Student: The target is a GntR family transcriptional regulator from Mobiluncus, with this sequence: MDFDTGTPIWRQLLDDFSRRITSGAWERGSQIPSVRDLSAEYGVNPNTMQKALTELERTGLVASRRGLGRFVTEDIRAVRELGKNLAKTSVRNFITDMKTLGLSLSEAQDLLNSQWKGRD

The starting minibinder is: HYNFSGMTREEVVRLFRSLVRRIRRLIRRIRRLQRRGRSSRGLRRRLRRLMDELDDAADFLWRNGSGAETDRLLRQQKELHDAEEEIEAAA

Computed backbone of the complex, before any changes:
Amino acid sequence: MDFDTGTPIWRQLLDDFSRRITSGAWERGSQIPSVRDLSAEYGVNPNTMQKALTELERTGLVASRRGLGRFVTEDIRAVRELGKNLAKTSVRNFITDMKTLGLSLSEAQDLLNSQWKGRD
Amino acid sequence: HYNFSGMTREEVVRLFRSLVRRIRRLIRRIRRLQRRGRSSRGLRRRLRRLMDELDDAADFLWRNGSGAETDRLLRQQKELHDAEEEIEAAA
């Protein structure tokens, strides 16, 4: 994974793991790869990987099971809320752009509806 | 994530060691405040920033070398992570 400057590596890992959960690449209730496997996959030392996984646990999206590893939450609401939270920056930017262009909420909604279908 | 473009491995090792010294001094100050029941919030915020920089340096060194030196630096990184967790739990 290529990491951006200006943001700590562990925070970028947390964002990527969150995206895997919301996309279903890491399914609800499934076991995620070990610290060792993730370190190799991402090219990140195990201590930084452990920090990212500890922070992921603090969000409630994964939990450790003693001797068995870490598992994604079964909670479908939490996963859906995660997806909404990940989109917040894009939504904020969209709103700013629409207001700058003088568009109303109703007009912005129409644009979203038309563009959403056109991308099927 | 800190950018180490144009730095040699040796330069990053020196930075890492400097960060370790600074972090250890900061941890001692925080622990003294906590023992006295005084607020350490500002120092803990500074600690988090230094630890982020240490982590980025550790990743650079881990990617750009292996061996006893790298292993030793990663052990120091882990020790400081453990201390940071202890400090945050006590807050």
């Amino acid at each position: 994974m290529d990491f951006d400057t200006g943001t700590p590596i562990w925070r970028q890992l947390l964002d990527d793991f969150s995206r895997r959960i919301t996309s279903g690449a890491w399914e609800r209730g499934s076991q995620i790869p070990s610290v060792r496997d993730l370190s190799a996959e991402y090219g990140v030392n195990p201590n930084t990987m452990q920090k990212a996984l500890t922070e992921l646990e603090r969000t409630g999206l994964v939990a450790s099971r003693r001797g068995l590893g870490r598992f994604v939450t079964e909670d479908i609401r939490a996963v859906r809320e995660l997806g909404k939270n990940l989109a917040k920056t894009s939504v904020r930017n969209f709103i700013t752009d629409m207001k700058t262009l003088g568009l109303s909420l109703s007009e912005a909604q129409d644009l979203l509806n038309s563009q959403w279908k056109g991308r099927d | 994530h800190y950018n180490f473009s144009g730095m040699t491995r040796e330069e990053v090792v020196r930075l890492f060691r400097s960060l370790v010294r600074r972090i250890r001094r900061l941890i001692r100050r925080i622990r003294r405040l906590q023992r006295r029941g005084r607020s350490s919030r500002g120092l803990r915020r500074r600690l988090r920033r230094l630890m982020d920089e240490l982590d980025d340096a550790a990743d650079f060194l881990w990617r750009n070398g292996s061996g006893a030196e790298t292993d030793r630096l990663l052990r120091q990184q882990k020790e400081l992570h453990d201390a940071e967790e202890e400090i945050e739990a006590a807050a």

Tutor: The structures are computer models, and every effect on binding is predicted from them rather than measured.

Student: Does the binder variant with D59N and H81E hold the target more tightly than the starting design?

Tutor: No, predicted binding is weaker. In the binder's second helix, Asn59 keeps the aspartate's hydrogen bonds to target Asn45 and Thr48. In its third helix, Glu81 loses the histidine's packing against target Lys51, whose salt bridges to binder Asp52 and Asp55 also disappear. Either mutation could be responsible.

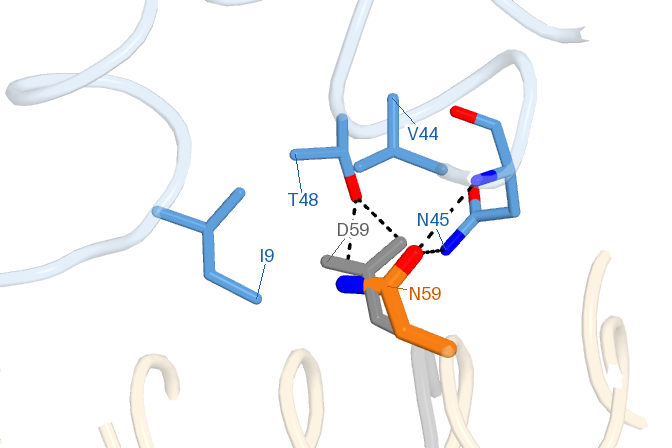
D59N, with the old side chain gray, the new one orange, and target Ile9, Val44, Asn45 and Thr48 blue. Throughout, dashed lines are the polar contacts of just the one model drawn; some don't hold up in repeat predictions, and the text doesn't count them.

Student: Is K78S bad news for binding?

Tutor: Yes, predicted binding suffers badly, and the variant finds no reliable position on the target. Binder Lys78, in the third helix, only grazes target Asn47, so its contacts don't explain so large a loss.

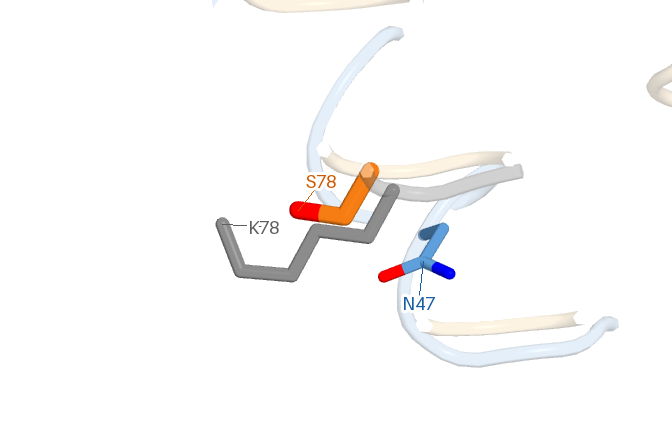
K78S beside target Asn47.

Student: Does D59L reduce binding?

Tutor: No, it increases predicted binding, and this variant becomes the current lead. Binder Leu59 gives up the hydrogen bonds to target Asn45 and Thr48, but stays against Ile9 and Val44 and reaches Phe3. That hydrophobic patch probably suits a nonpolar side chain better than a carboxylate, which is costly to remove from water.

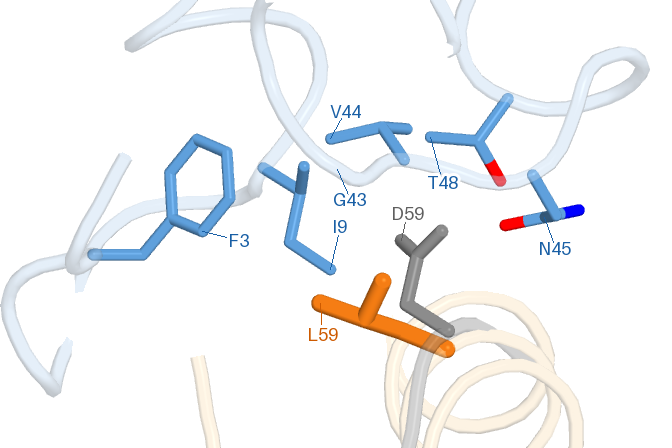
D59L among target Phe3, Ile9, Val44, Asn45 and Thr48.

Student: Suppose L74R is introduced. What happens to binding?

Tutor: It is expected to weaken sharply, with no convincing complex. In the third helix, binder Leu74 rests against target Asn45 while its backbone hydrogen-bonds to target Asn47. A long, charged arginine may not fit where the chains come so close.

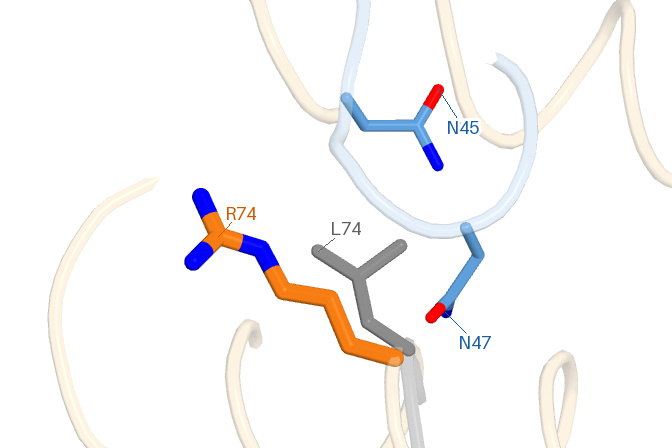
L74R overlaid on the earlier design's pose, near target Asn45 and Asn47.

Student: Does the variant with L59D and W62V bind more tightly than the current lead?

Tutor: No, modelled binding is far weaker, and the binder's placement is uncertain. Charge returns to the hydrophobic patch, while a small valine replaces binder Trp62, whose rings extend from the second helix across target Val44, Asn45 and Pro46. Both changes plausibly cost packing.

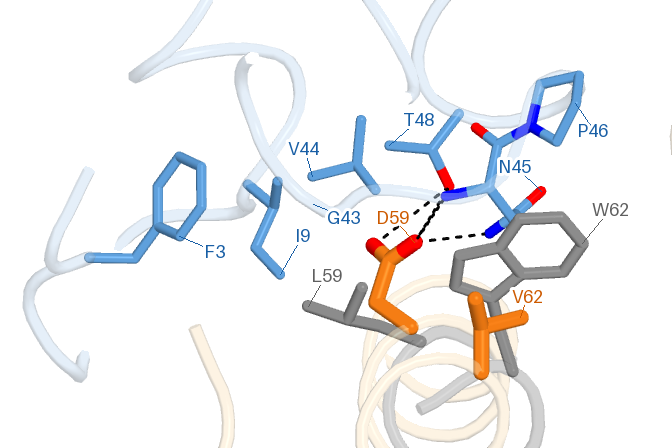
L59D and W62V with target Phe3, Ile9, Val44, Asn45 and Pro46.

Student: Does W62Q spell trouble?

Tutor: Yes, predicted binding suffers greatly, and no dependable arrangement emerges. This mutation isolates binder Trp62, and suggests that a flexible, polar glutamine cannot replace a broad aromatic surface lying across target Val44 through Pro46.

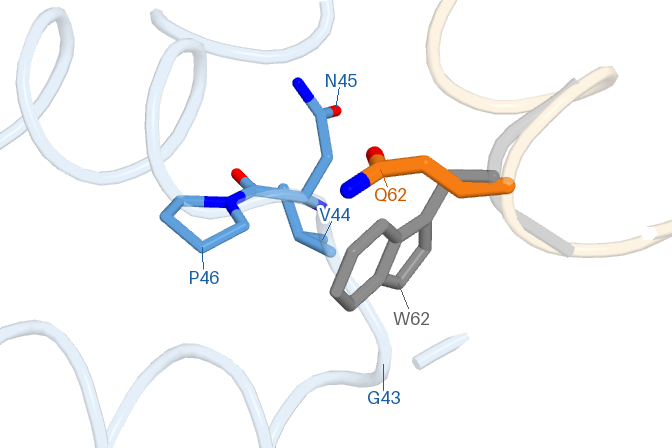
W62Q overlaid on the earlier pose, near target Val44, Asn45 and Pro46.

Student: Do D55Q and E84D together reduce binding?

Tutor: Yes, they greatly reduce computed binding and leave the docking unresolved. Binder Asp55, in the second helix, only brushes target Ile9, Trp10 and Thr48, while binder Glu84, in the third, forms a salt bridge with target Lys51. A shorter aspartate might not reach that lysine, but the two effects can't be separated.

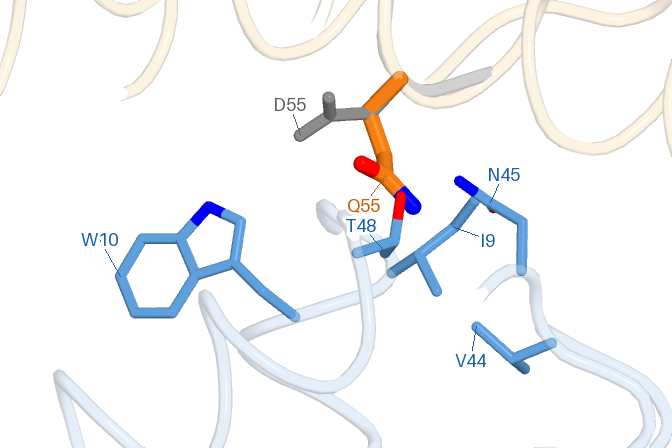
D55Q overlaid on the earlier pose, near target Ile9, Trp10 and Thr48.

Student: What if Q77K and K78A go in?

Tutor: Binding is predicted to weaken severely, with no trustworthy fit. From the third helix, binder Gln77 hydrogen-bonds to target Asn45, Asn47 and Thr48. Its amide both donates and accepts hydrogen bonds, whereas lysine only donates. Losing binder Lys78 may matter too, as K78S suggests.

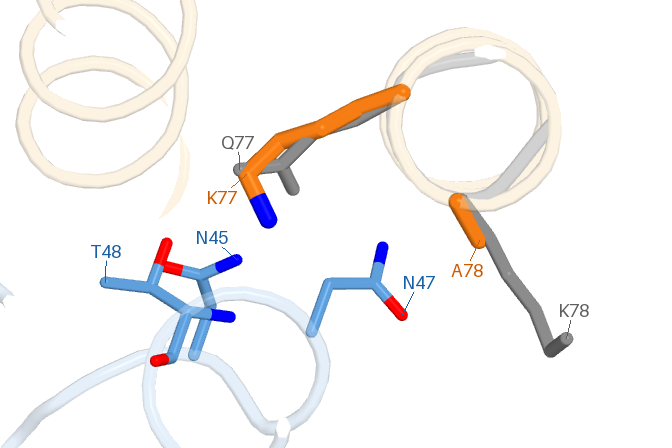
Q77K and K78A overlaid on the earlier pose, near target Asn45, Asn47 and Thr48.

Student: Does pairing D52F with W62Q give tighter binding?

Tutor: No, predicted binding is much weaker, and the complex is poorly defined. Binder Asp52, in the second helix, touches target Pro8 and hydrogen-bonds to target Trp10, a bond phenylalanine's side chain cannot make. But W62Q is very damaging alone, so this says little about D52F.

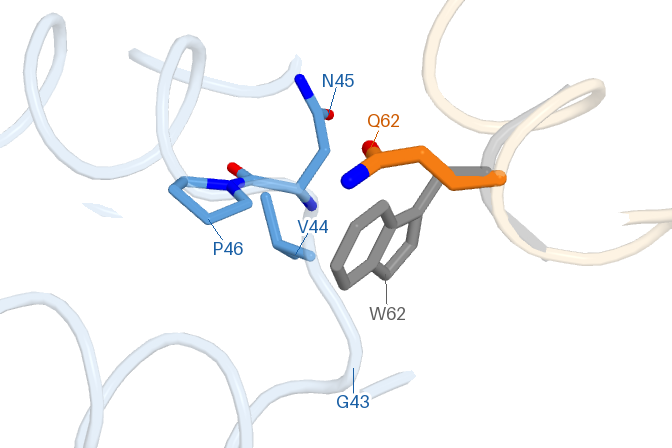
W62Q on the earlier pose, beside target Gly43 through Pro46.

Student: Are L59V and T70N bad news?

Tutor: No, good news: predicted binding rises, and this variant becomes the current lead with both mutations. Binder Val59 keeps target Ile9 and Val44 and trades Phe3 for Thr48. Binder Asp56 gains packing and a hydrogen bond to the backbone of target Ile9, and binder Asn3 meets target Thr5, though binder Glu84 loses its salt bridge. The smaller valine may let the helix settle closer. Position 70, in the third helix, has no lasting target contact before or after, but an indirect contribution remains possible.

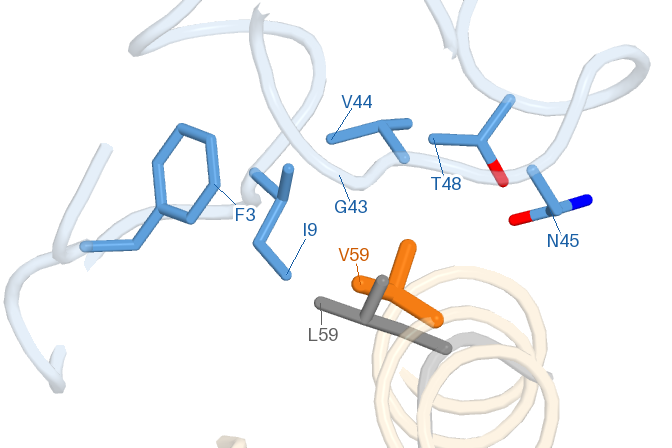
L59V among target Phe3, Ile9, Val44 and Thr48.

Student: Do V59S and Q77N reduce binding?

Tutor: Yes, modelled binding drops steeply, and the binder has no clear placement. Serine offers little nonpolar surface to target Ile9 and Val44. Asparagine keeps an amide but may be too short to bridge target Asn45, Asn47 and Thr48. Either could account for the loss.

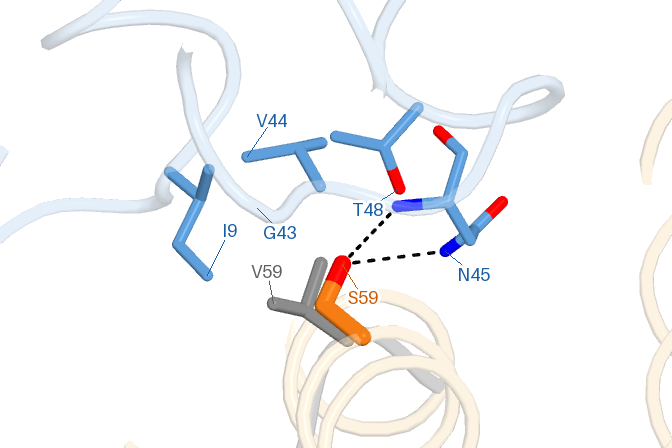
V59S near target Ile9, Val44 and Thr48.

Student: Suppose the binder carries Y2F. What happens?

Tutor: Little change is predicted, so the current lead stays. In the binder's N-terminal loop, neither Tyr2 nor Phe2 consistently touches the target, so the hydroxyl seems dispensable.

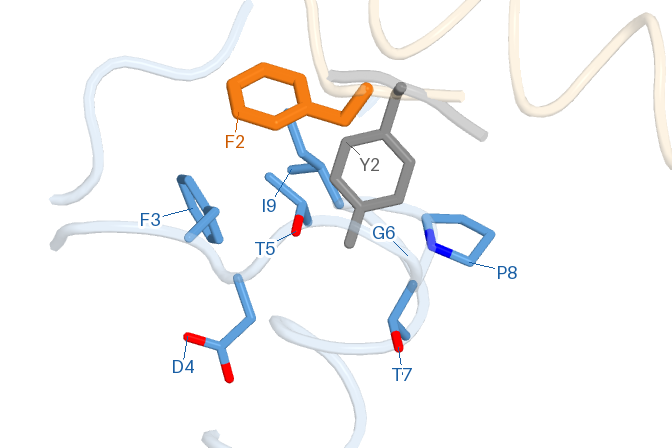
Y2F alongside target Phe3 through Ile9.

Student: Does the variant with V59N and L73F bind more tightly?

Tutor: No, computed binding is weaker. Binder Asn59 still meets target Ile9 and Val44 and adds a hydrogen bond to the backbone of target Asn45, but loses Thr48. That bond may not repay the cost of burying an amide. Position 73, in the third helix, makes no stable target contact either way, though phenylalanine could disturb the binder's own packing.

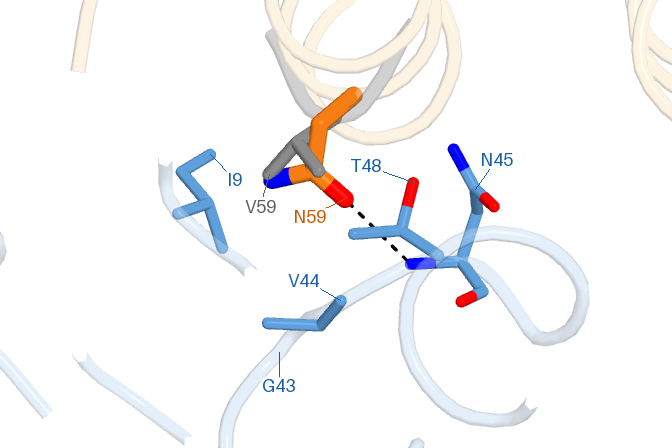
V59N near target Ile9, Val44, Asn45 and Thr48.

Student: Is H1T bad news for binding?

Tutor: No, the prediction is neutral, and the mutation isn't kept. At the binder's tip, His1 only skims target Gly6, Thr7 and Pro8. Thr1 nestles against target Phe3 and Ile9 and forms backbone hydrogen bonds with target Asp4, Gly6 and Thr7. Perhaps ordering a flexible end costs as much as these contacts return.

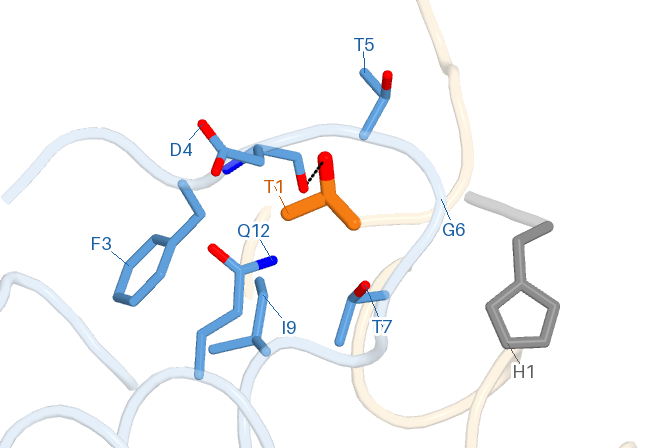
H1T with the old binder overlaid on the new pose, near target Phe3, Asp4, Gly6, Thr7 and Ile9.

Student: Does Q77I reduce binding?

Tutor: Yes, it cuts predicted binding drastically, leaving no credible docking. Isoleucine's side chain cannot hydrogen-bond to target Asn45, Asn47 or Thr48. As a lone mutation, it supports the idea that this polar patch needs a polar partner.

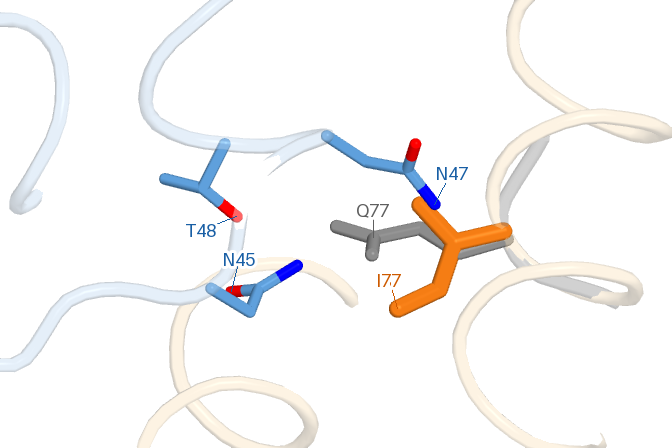
Q77I overlaid on the earlier pose, near target Asn45, Asn47 and Thr48.

Student: What happens if R63Q and Q77F are introduced?

Tutor: Binding is expected to weaken greatly, and the binder's position becomes unclear. Binder Arg63, in the second helix, hydrogen-bonds to the backbone of target Tyr42 and Gly43, which glutamine may not reach. Phenylalanine also removes the amide of binder Gln77, so the arginine's own importance is unresolved.

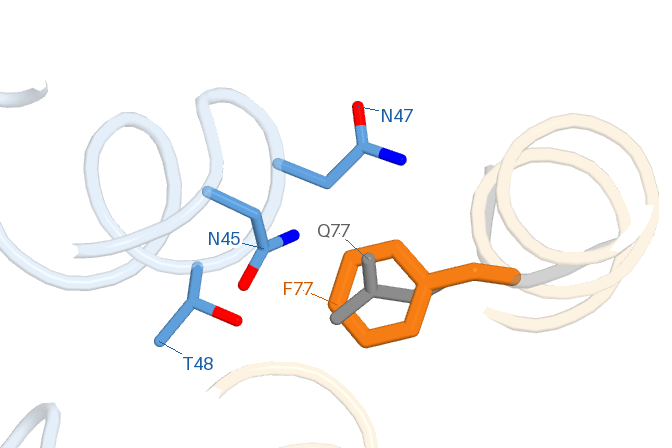
Q77F overlaid on the earlier pose, near target Asn45, Asn47 and Thr48.

Student: Do Y2M and V59P tighten binding over the current lead?

Tutor: No, predicted binding is far weaker, with no settled complex. Binder Tyr2 has no regular target contact to lose. Proline lacks a backbone NH and may distort the second helix where it meets target Ile9, Val44 and Thr48, making it the likelier cause, though it isn't tested alone.

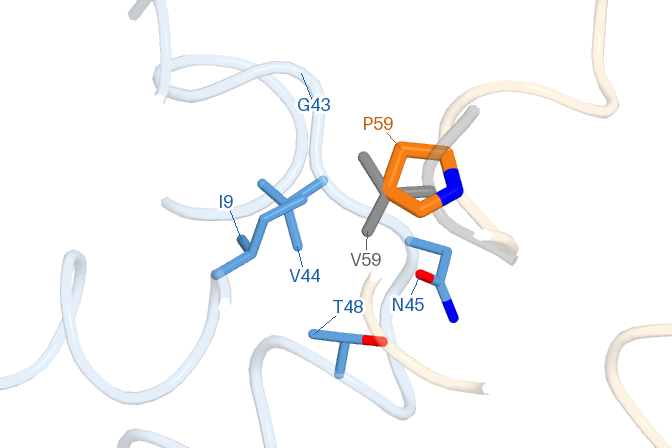
V59P overlaid on the earlier pose, near target Ile9, Val44 and Thr48.

Student: Which design is best overall?

Tutor: The one carrying D59V and T70N relative to the start. Its predicted binding is far better than the starting design's, and its interface is modelled with confidence. Its sequence is: HYNFSGMTREEVVRLFRSLVRRIRRLIRRIRRLQRRGRSSRGLRRRLRRLMDELDDAAVFLWRNGSGAENDRLLRQQKELHDAEEEIEAAA

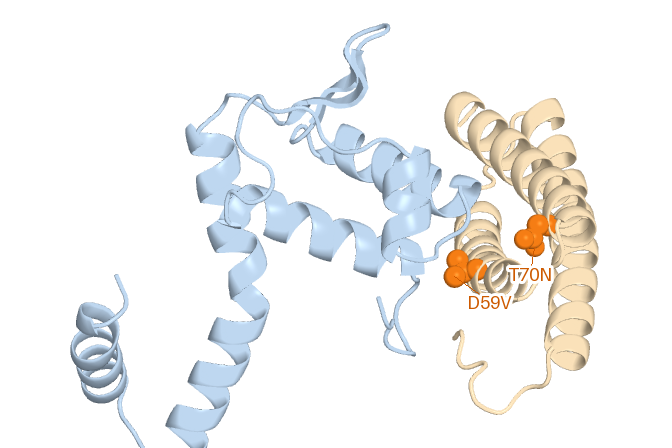
The final complex, with the target pale blue, the binder pale orange, and the D59V and T70N side chains as orange spheres.

Student: So what does this target want from a binder?

Tutor: The predictions favor an aliphatic side chain, valine or leucine, at binder position 59 against target Ile9 and Val44. Around it they favor the broad rings of Trp62 over target Val44 through Pro46, the nonpolar Leu74 against target Asn45 and Pro46, and the amide of Gln77 bonding to target Asn45, Asn47 and Thr48. Binder Asp52, Asp56 and Arg63 add hydrogen bonds whose individual worth is untested, and Lys78 is favored over serine for reasons its contacts don't reveal.

They disfavor glutamine at 62, arginine at 74 and isoleucine at 77. Polar residues or proline at 59 also fare poorly, though mostly in paired mutations. The binder's N-terminal loop tolerates some change, but added contacts there bring no clear predicted gain.